Q: The target is bacterial tRNA-(guanine-N1)-methyltransferase, possibly a single domain of it: MSMILKTGQVTYNLGPLARLPHGEGRTFQIGTHSIAVFRTRNDELYATQAACPHKGGPLADGLVGDGKVVCPLHSYKFQLATGASIGNTCAALETYPITLSPDGDILLSLDA

The starting binder is a nanobody, numbered sequentially rather than by an antibody scheme: ELQLVESGGGLVQAGGSLTVSCAASGFTLGDFGMGWSRQAPGKERELVAGIIRNGRTNYADTVKGRFTISRDNAKNTLYLQMNSLKPEDTAMYYCARLIIVNGDEPFGFSYWGQGTQVTVSG

Structure prediction before any mutation:
Amino acid sequence: MSMILKTGQVTYNLGPLARLPHGEGRTFQIGTHSIAVFRTRNDELYATQAACPHKGGPLADGLVGDGKVVCPLHSYKFQLATGASIGNTCAALETYPITLSPDGDILLSLDA
Amino acid sequence: ELQLVESGGGLVQAGGSLTVSCAASGFTLGDFGMGWSRQAPGKERELVAGIIRNGRTNYADTVKGRFTISRDNAKNTLYLQMNSLKPEDTAMYYCARLIIVNGDEPFGFSYWGQGTQVTVSG
């Protein structure tokens, strides 16, 4: 994993996007952070906290569609772009900036 | 079976206009972010225009105000209208299916065509 020093953020290389199938999420452990990365059927990428704020359900195993994820534990729904909960009072997800390297690897930025 | 076929390139004088087109097959163009990249001789490929699923557009600073990306979902076709062309716009132009990050920002390509040449003289 390579690190790039930036004002207030550190960038981590999570490996090739090609290994993340469309319509799926995957959990990455980065130090003490557990991060879910989603690739939608529409080739849109998002990164959020891995655990649902309600009861810790594994968001990467949830249903992904229409820019939303549905937690598999109690069906809580969240907007992937903003983390906002939908139709409930659950706390919003933390979201994280991602980009791609020139080689097609997922780059995740975390606050230092 | 996925195909992106560009057309409409050619030779045009500086200050002129040209529209290039991209016919998509094997997928529904409107379900993805789509864009135009270009590559001049000896240069790296750069994204010049993108349109995301909801219709919002992005442009490179070098073409802003001169180029317009659009699509016709009924024809499964992407367009780039290029006005006020300059010799530095000379390049092979590629239609591309985009990878969108953080909701609305194009940051990569999942597929692209063989390109159409635009040559701006004068």

How does it sit on the target?

A: All structures and effects on binding here are computed, presumably reasonable guesses rather than measurements. CDR3 lies along a target strand, with Ile100 and Asn102 making backbone hydrogen bonds to the target's Asp43 and Leu45. The binder's Ile99 rests against target Leu17, Leu45 and Leu100. Its Arg53 and Arg97 form salt bridges with target Glu44 and Asp43, respectively, while CDR1 meets the loop around target Asn42.

Q: What does V101M/N102Y do in CDR3?

A: Predicted affinity falls sharply. Originally Val101 touches target Leu45, and Asn102 hydrogen-bonds to the backbones of target Leu45 and Ile98. The mutant cannot be placed reliably. The larger side chains may not fit, but neither can be blamed alone.

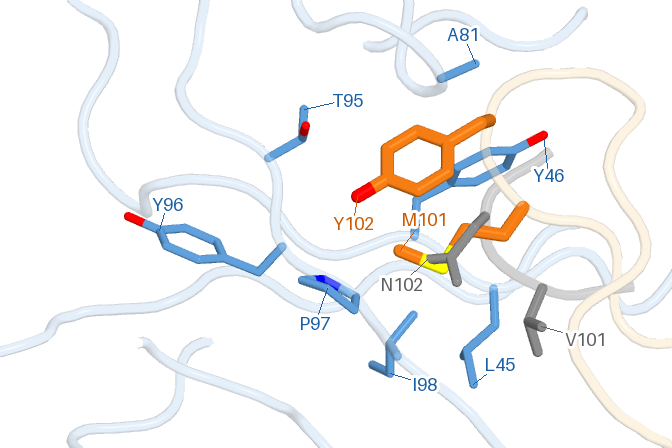
V101M/N102Y near target Leu45, Pro97 and Ile98, with old side chains gray, new ones orange and target residues blue. The close-ups each come from a single predicted structure, whose polar contacts are dashed; the discussion ignores those that don't recur across predictions.

Q: And V101L/D104N?

A: The modelled interaction gets stronger, making this the current lead. Where valine touches only target Leu45, Leu101 also reaches target Thr99 and Leu100. Binder position 104 has no steady contact either way, so leucine's longer nonpolar reach is the likelier cause, though it is not isolated.

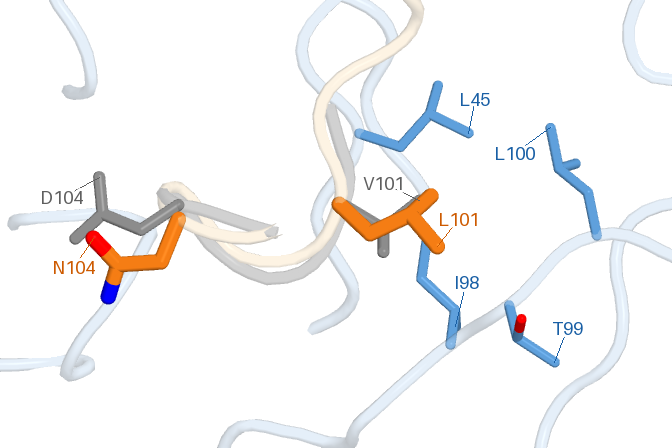
V101L/D104N with target Leu45, Ile98, Thr99 and Leu100.

Q: What about D31Y/L101V/N104D?

A: It is predicted to bind more weakly than the current lead. In CDR1, Tyr31 keeps the backbone hydrogen bond to target Asn42. The other two mutations undo the previous step: Val101 touches target Leu45 and Ile98 but gives up Thr99 and Leu100. A new contact between binder Phe107 and target Thr99 apparently does not compensate.

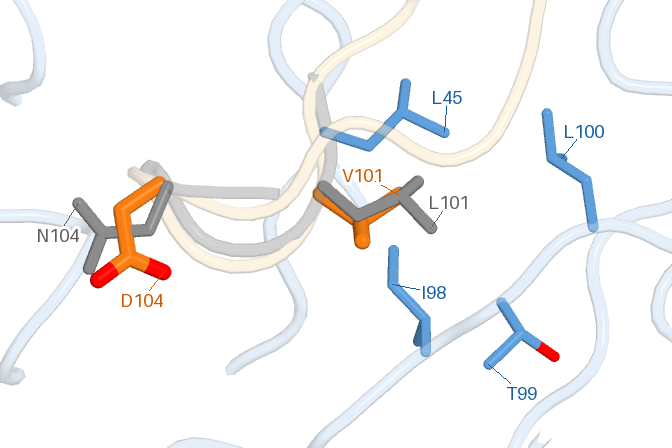
L101V/N104D beside target Leu45, Ile98, Thr99 and Leu100.

Q: How does D31S/I99N/F107Y fare?

A: It is far inferior by the score. Ser31 and Tyr107 preserve their predecessors' contacts with target Asn42 and Leu100, respectively. Asn99, however, leaves the three target leucines for Asp43, suggesting that a polar amide suits that greasy patch poorly. Binder Arg53 and Ile100 also lose their packing against target Asn42 and Glu44.

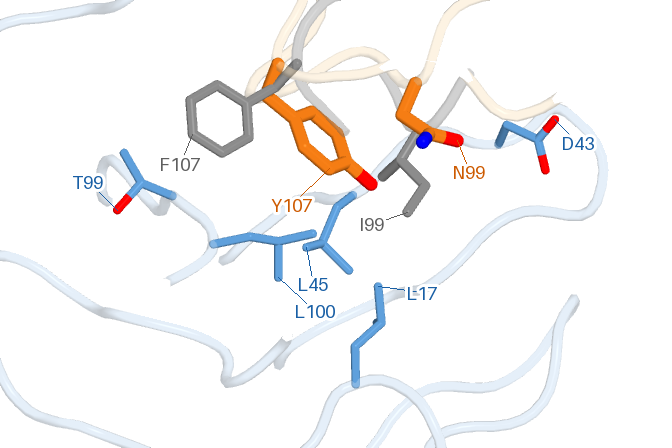
I99N/F107Y among target Leu17, Asp43, Leu45 and Leu100.

Q: What happens with F32S in CDR1?

A: Predicted affinity falls. The Phe32 ring lies against target Arg41, Asn42 and Asp43, whereas serine offers only a hydrogen bond to Asn42. Binder Arg53 also stops leaning on that asparagine. The new bond seems a poor exchange for broad aromatic coverage.

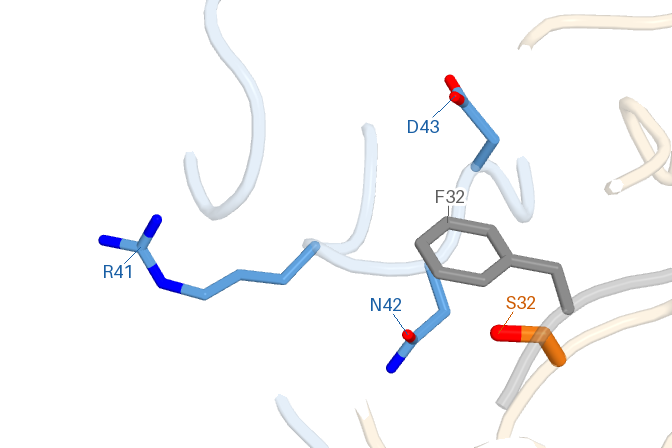
F32S beside target Arg41, Asn42 and Asp43.

Q: And L98K in CDR3?

A: This is expected to reduce affinity. Leucine and lysine both merely graze target Asp43, so the contacts do not explain the loss.

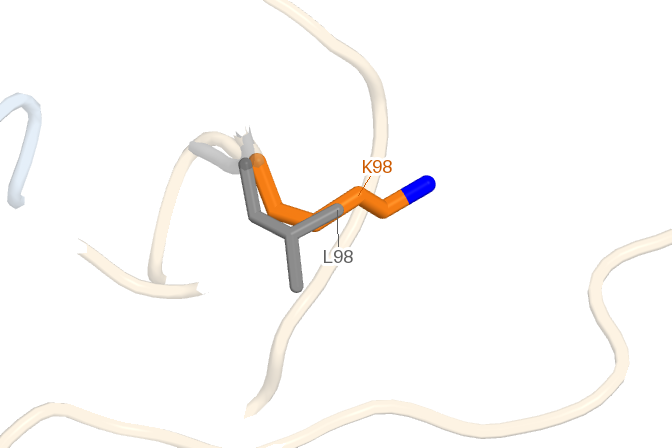
L98K, with no target residue close enough to draw.

Q: What does I100N/F107H/S110K do?

A: The modelled interaction gets weaker. Asn100 retains the backbone pairing with the target strand. His107 only brushes target Thr99 and Leu100, where phenylalanine rests against the leucine, and Lys110 loses serine's hydrogen bond to target Asp43. Either loss could matter, and the added positive charge finds no salt bridge.

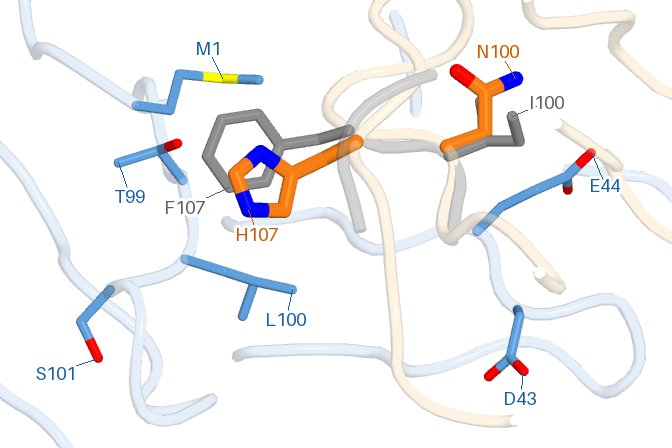
I100N/F107H with target Asp43, Glu44, Thr99 and Leu100.

Q: How about I99H alone?

A: Predicted affinity falls steeply, and no dependable binding arrangement emerges. Ile99 normally nestles against target Leu17, Leu45 and Leu100. Histidine is flatter and more polar, so this result, like the Asn99 mutant, suggests that the patch needs an aliphatic partner.

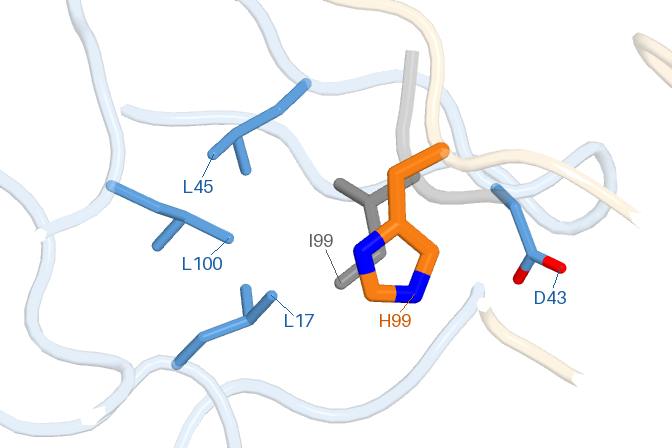
I99H among target Leu17, Asp43, Leu45 and Leu100.

Q: What comes of G33A/L101I?

A: The mutant is inferior by the score. CDR1 position 33 has no steady contact before or after. Ile101 keeps target Leu45 and Thr99 but trades target Leu100 for Ile98, while binder Asn102 loses its hydrogen bond to that isoleucine's backbone. Branching nearer the main chain may shift the loop, though the two mutations are not separated here.

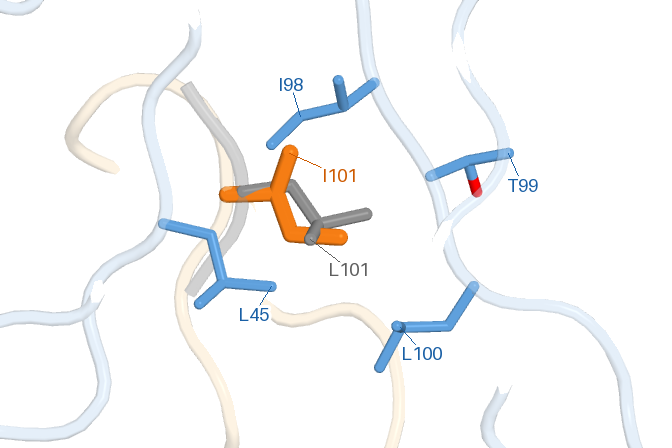
L101I with target Leu45, Ile98, Thr99 and Leu100.

Q: And I100V?

A: It is predicted to bind more tightly and becomes the current lead. Like isoleucine, Val100 pairs its backbone with target Asp43 and Leu45 and lies against Glu44. The smaller side chain may fit more easily, but the unchanged contacts offer no explanation.

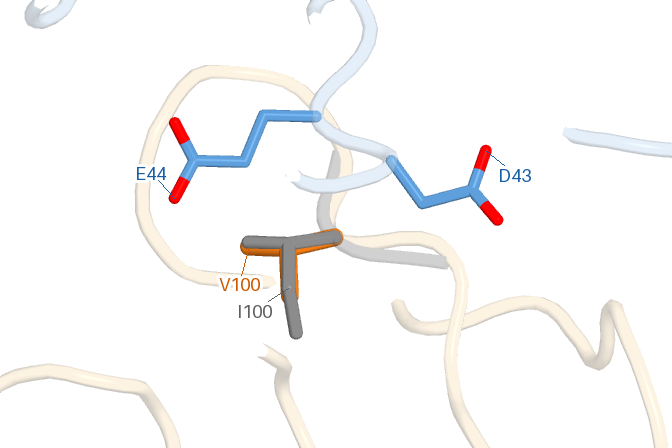
I100V beside target Asp43 and Glu44.

Q: What about G33A/N58H/F109Y, one mutation in each CDR?

A: Predicted affinity is essentially unchanged, so the current lead stays. None of these positions engages the target steadily with either side chain.

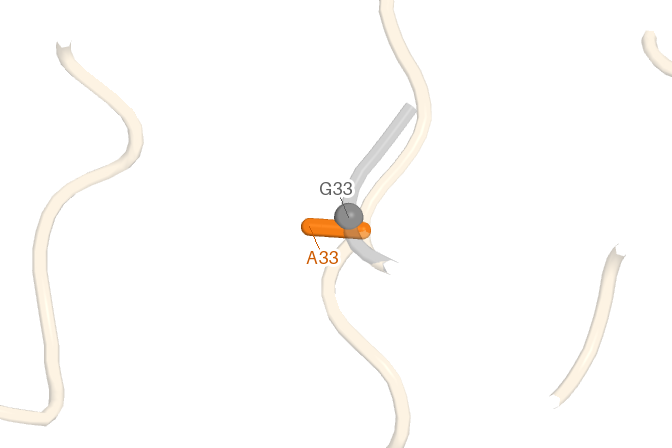
G33A, with no target residue near enough to show.

Q: How does R53K/E105I compare?

A: The modelled interaction gets much weaker. In CDR2, Arg53 lies against target Asn42 and forms a salt bridge with Glu44, whereas lysine just skims Asn42. Binder position 105 has no steady partner either way. Charge alone therefore seems insufficient, and arginine's reach and broad guanidinium group probably matter.

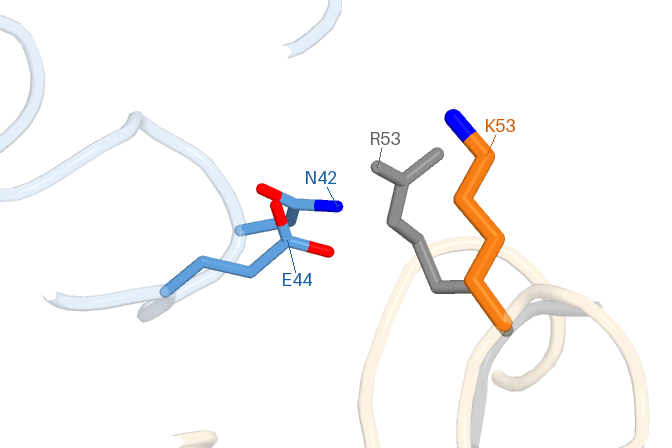
R53K beside target Asn42 and Glu44.

Q: And I52L/E105D/P106E?

A: It is about level by the score and is not carried forward. In CDR3, Glu106 adds a hydrogen bond to target Thr99 that proline lacks, without evident net benefit. Binder positions 52 and 105 still make no lasting contact.

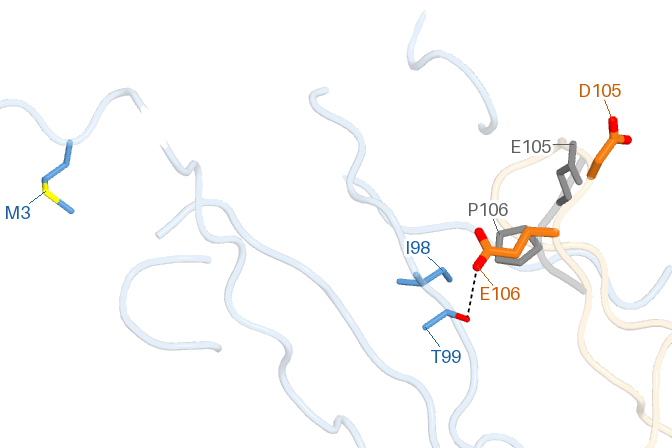
E105D/P106E near target Met3, Ile98 and Thr99.

Q: What does R53L/V100K/S110R do?

A: It is expected to reduce affinity greatly, and the mutant's placement is uncertain. Leucine cannot reproduce Arg53's salt bridge to target Glu44, lysine replaces the compact Val100 along the target strand, and arginine is far bulkier than the Ser110 that bonds to target Asp43. Any of these could contribute.

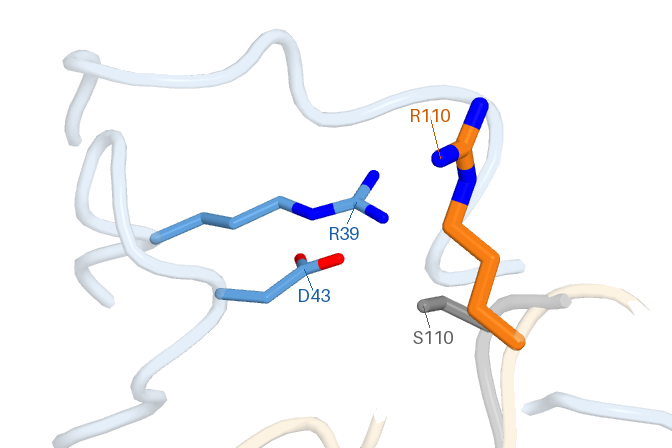
S110R, laid onto the earlier design's pose, near target Arg39 and Asp43.

Q: How about G33A/E105D/P106E?

A: Predicted affinity rises, and this becomes the current lead. None of the three positions holds a steady target contact before or after. Each mutation also appears in earlier mutants that bring no gain, so a combined effect on loop shape is conceivable, but the contacts cannot explain it.

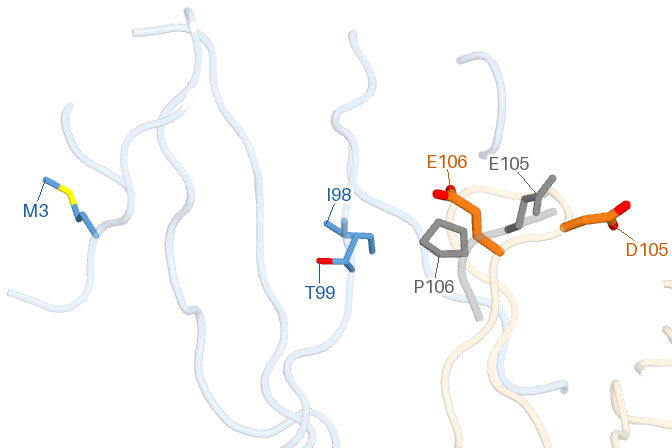
E105D/P106E with target Met3, Ile98 and Thr99.

Q: What happens with R53T/L101S?

A: The mutant is predicted to bind far more weakly, with no trustworthy pose. Threonine lacks the charge and length that Arg53 offers target Glu44 and Asn42. Serine removes the nonpolar surface of Leu101, which touches target Leu45 in the current lead. Both losses plausibly count.

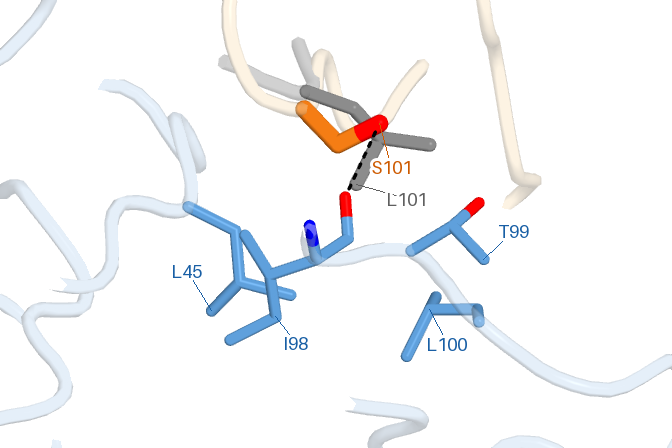
L101S near target Leu45, Ile98, Thr99 and Leu100.

Q: And D31Y/V100I?

A: By the score, it is greatly inferior. Both positions keep their backbone hydrogen bonds, but binder Arg53 loses its salt bridge to target Glu44, and binder Arg97 comes close to the like-charged target Arg39. Reversing the favorable I100V and removing an acidic side chain may together disturb the charge pairing.

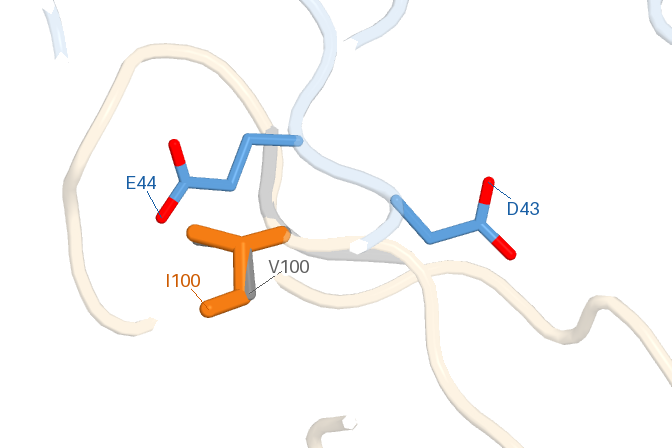
V100I beside target Asp43 and Glu44.

Q: Which design comes out best overall?

A: The one carrying G33A/I100V/V101L/D104N/E105D/P106E: ELQLVESGGGLVQAGGSLTVSCAASGFTLGDFAMGWSRQAPGKERELVAGIIRNGRTNYADTVKGRFTISRDNAKNTLYLQMNSLKPEDTAMYYCARLIVLNGNDEFGFSYWGQGTQVTVSG

It is predicted to bind far more tightly than the start, with moderate confidence in the modelled interface.

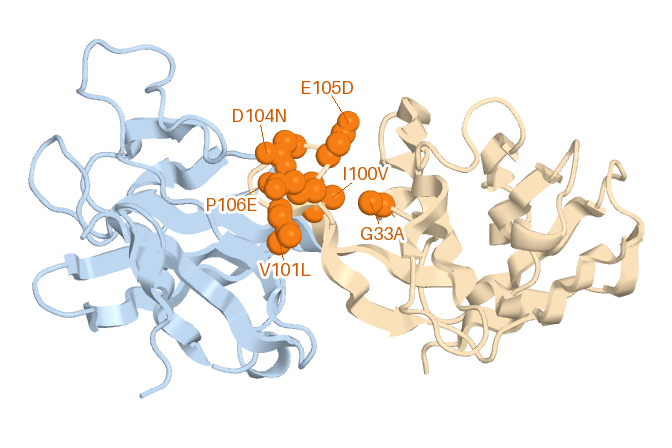
The final complex, with the target pale blue, the binder pale orange and side chains that differ from the start as orange spheres.

Q: What does this target want from a binder?

A: The predictions favor a CDR3 whose backbone pairs with target Asp43 and Leu45 through Val100 and Asn102. They favor aliphatic side chains along it: isoleucine at 99 against the target's leucine patch, valine over isoleucine at 100, and probably leucine at 101. Around that core, binder Arg53 answers target Glu44, binder Arg97 and Ser110 hold target Asp43, and the aromatic binder Phe32 covers target Asn42 and Asp43.

They disfavor polar replacements at binder position 99, serine at 32 and lysine at 98. Replacing Arg53, putting serine at 101, tyrosine at 31 or a long basic residue at 110 also looks unfavorable, though that evidence comes only from combined mutations.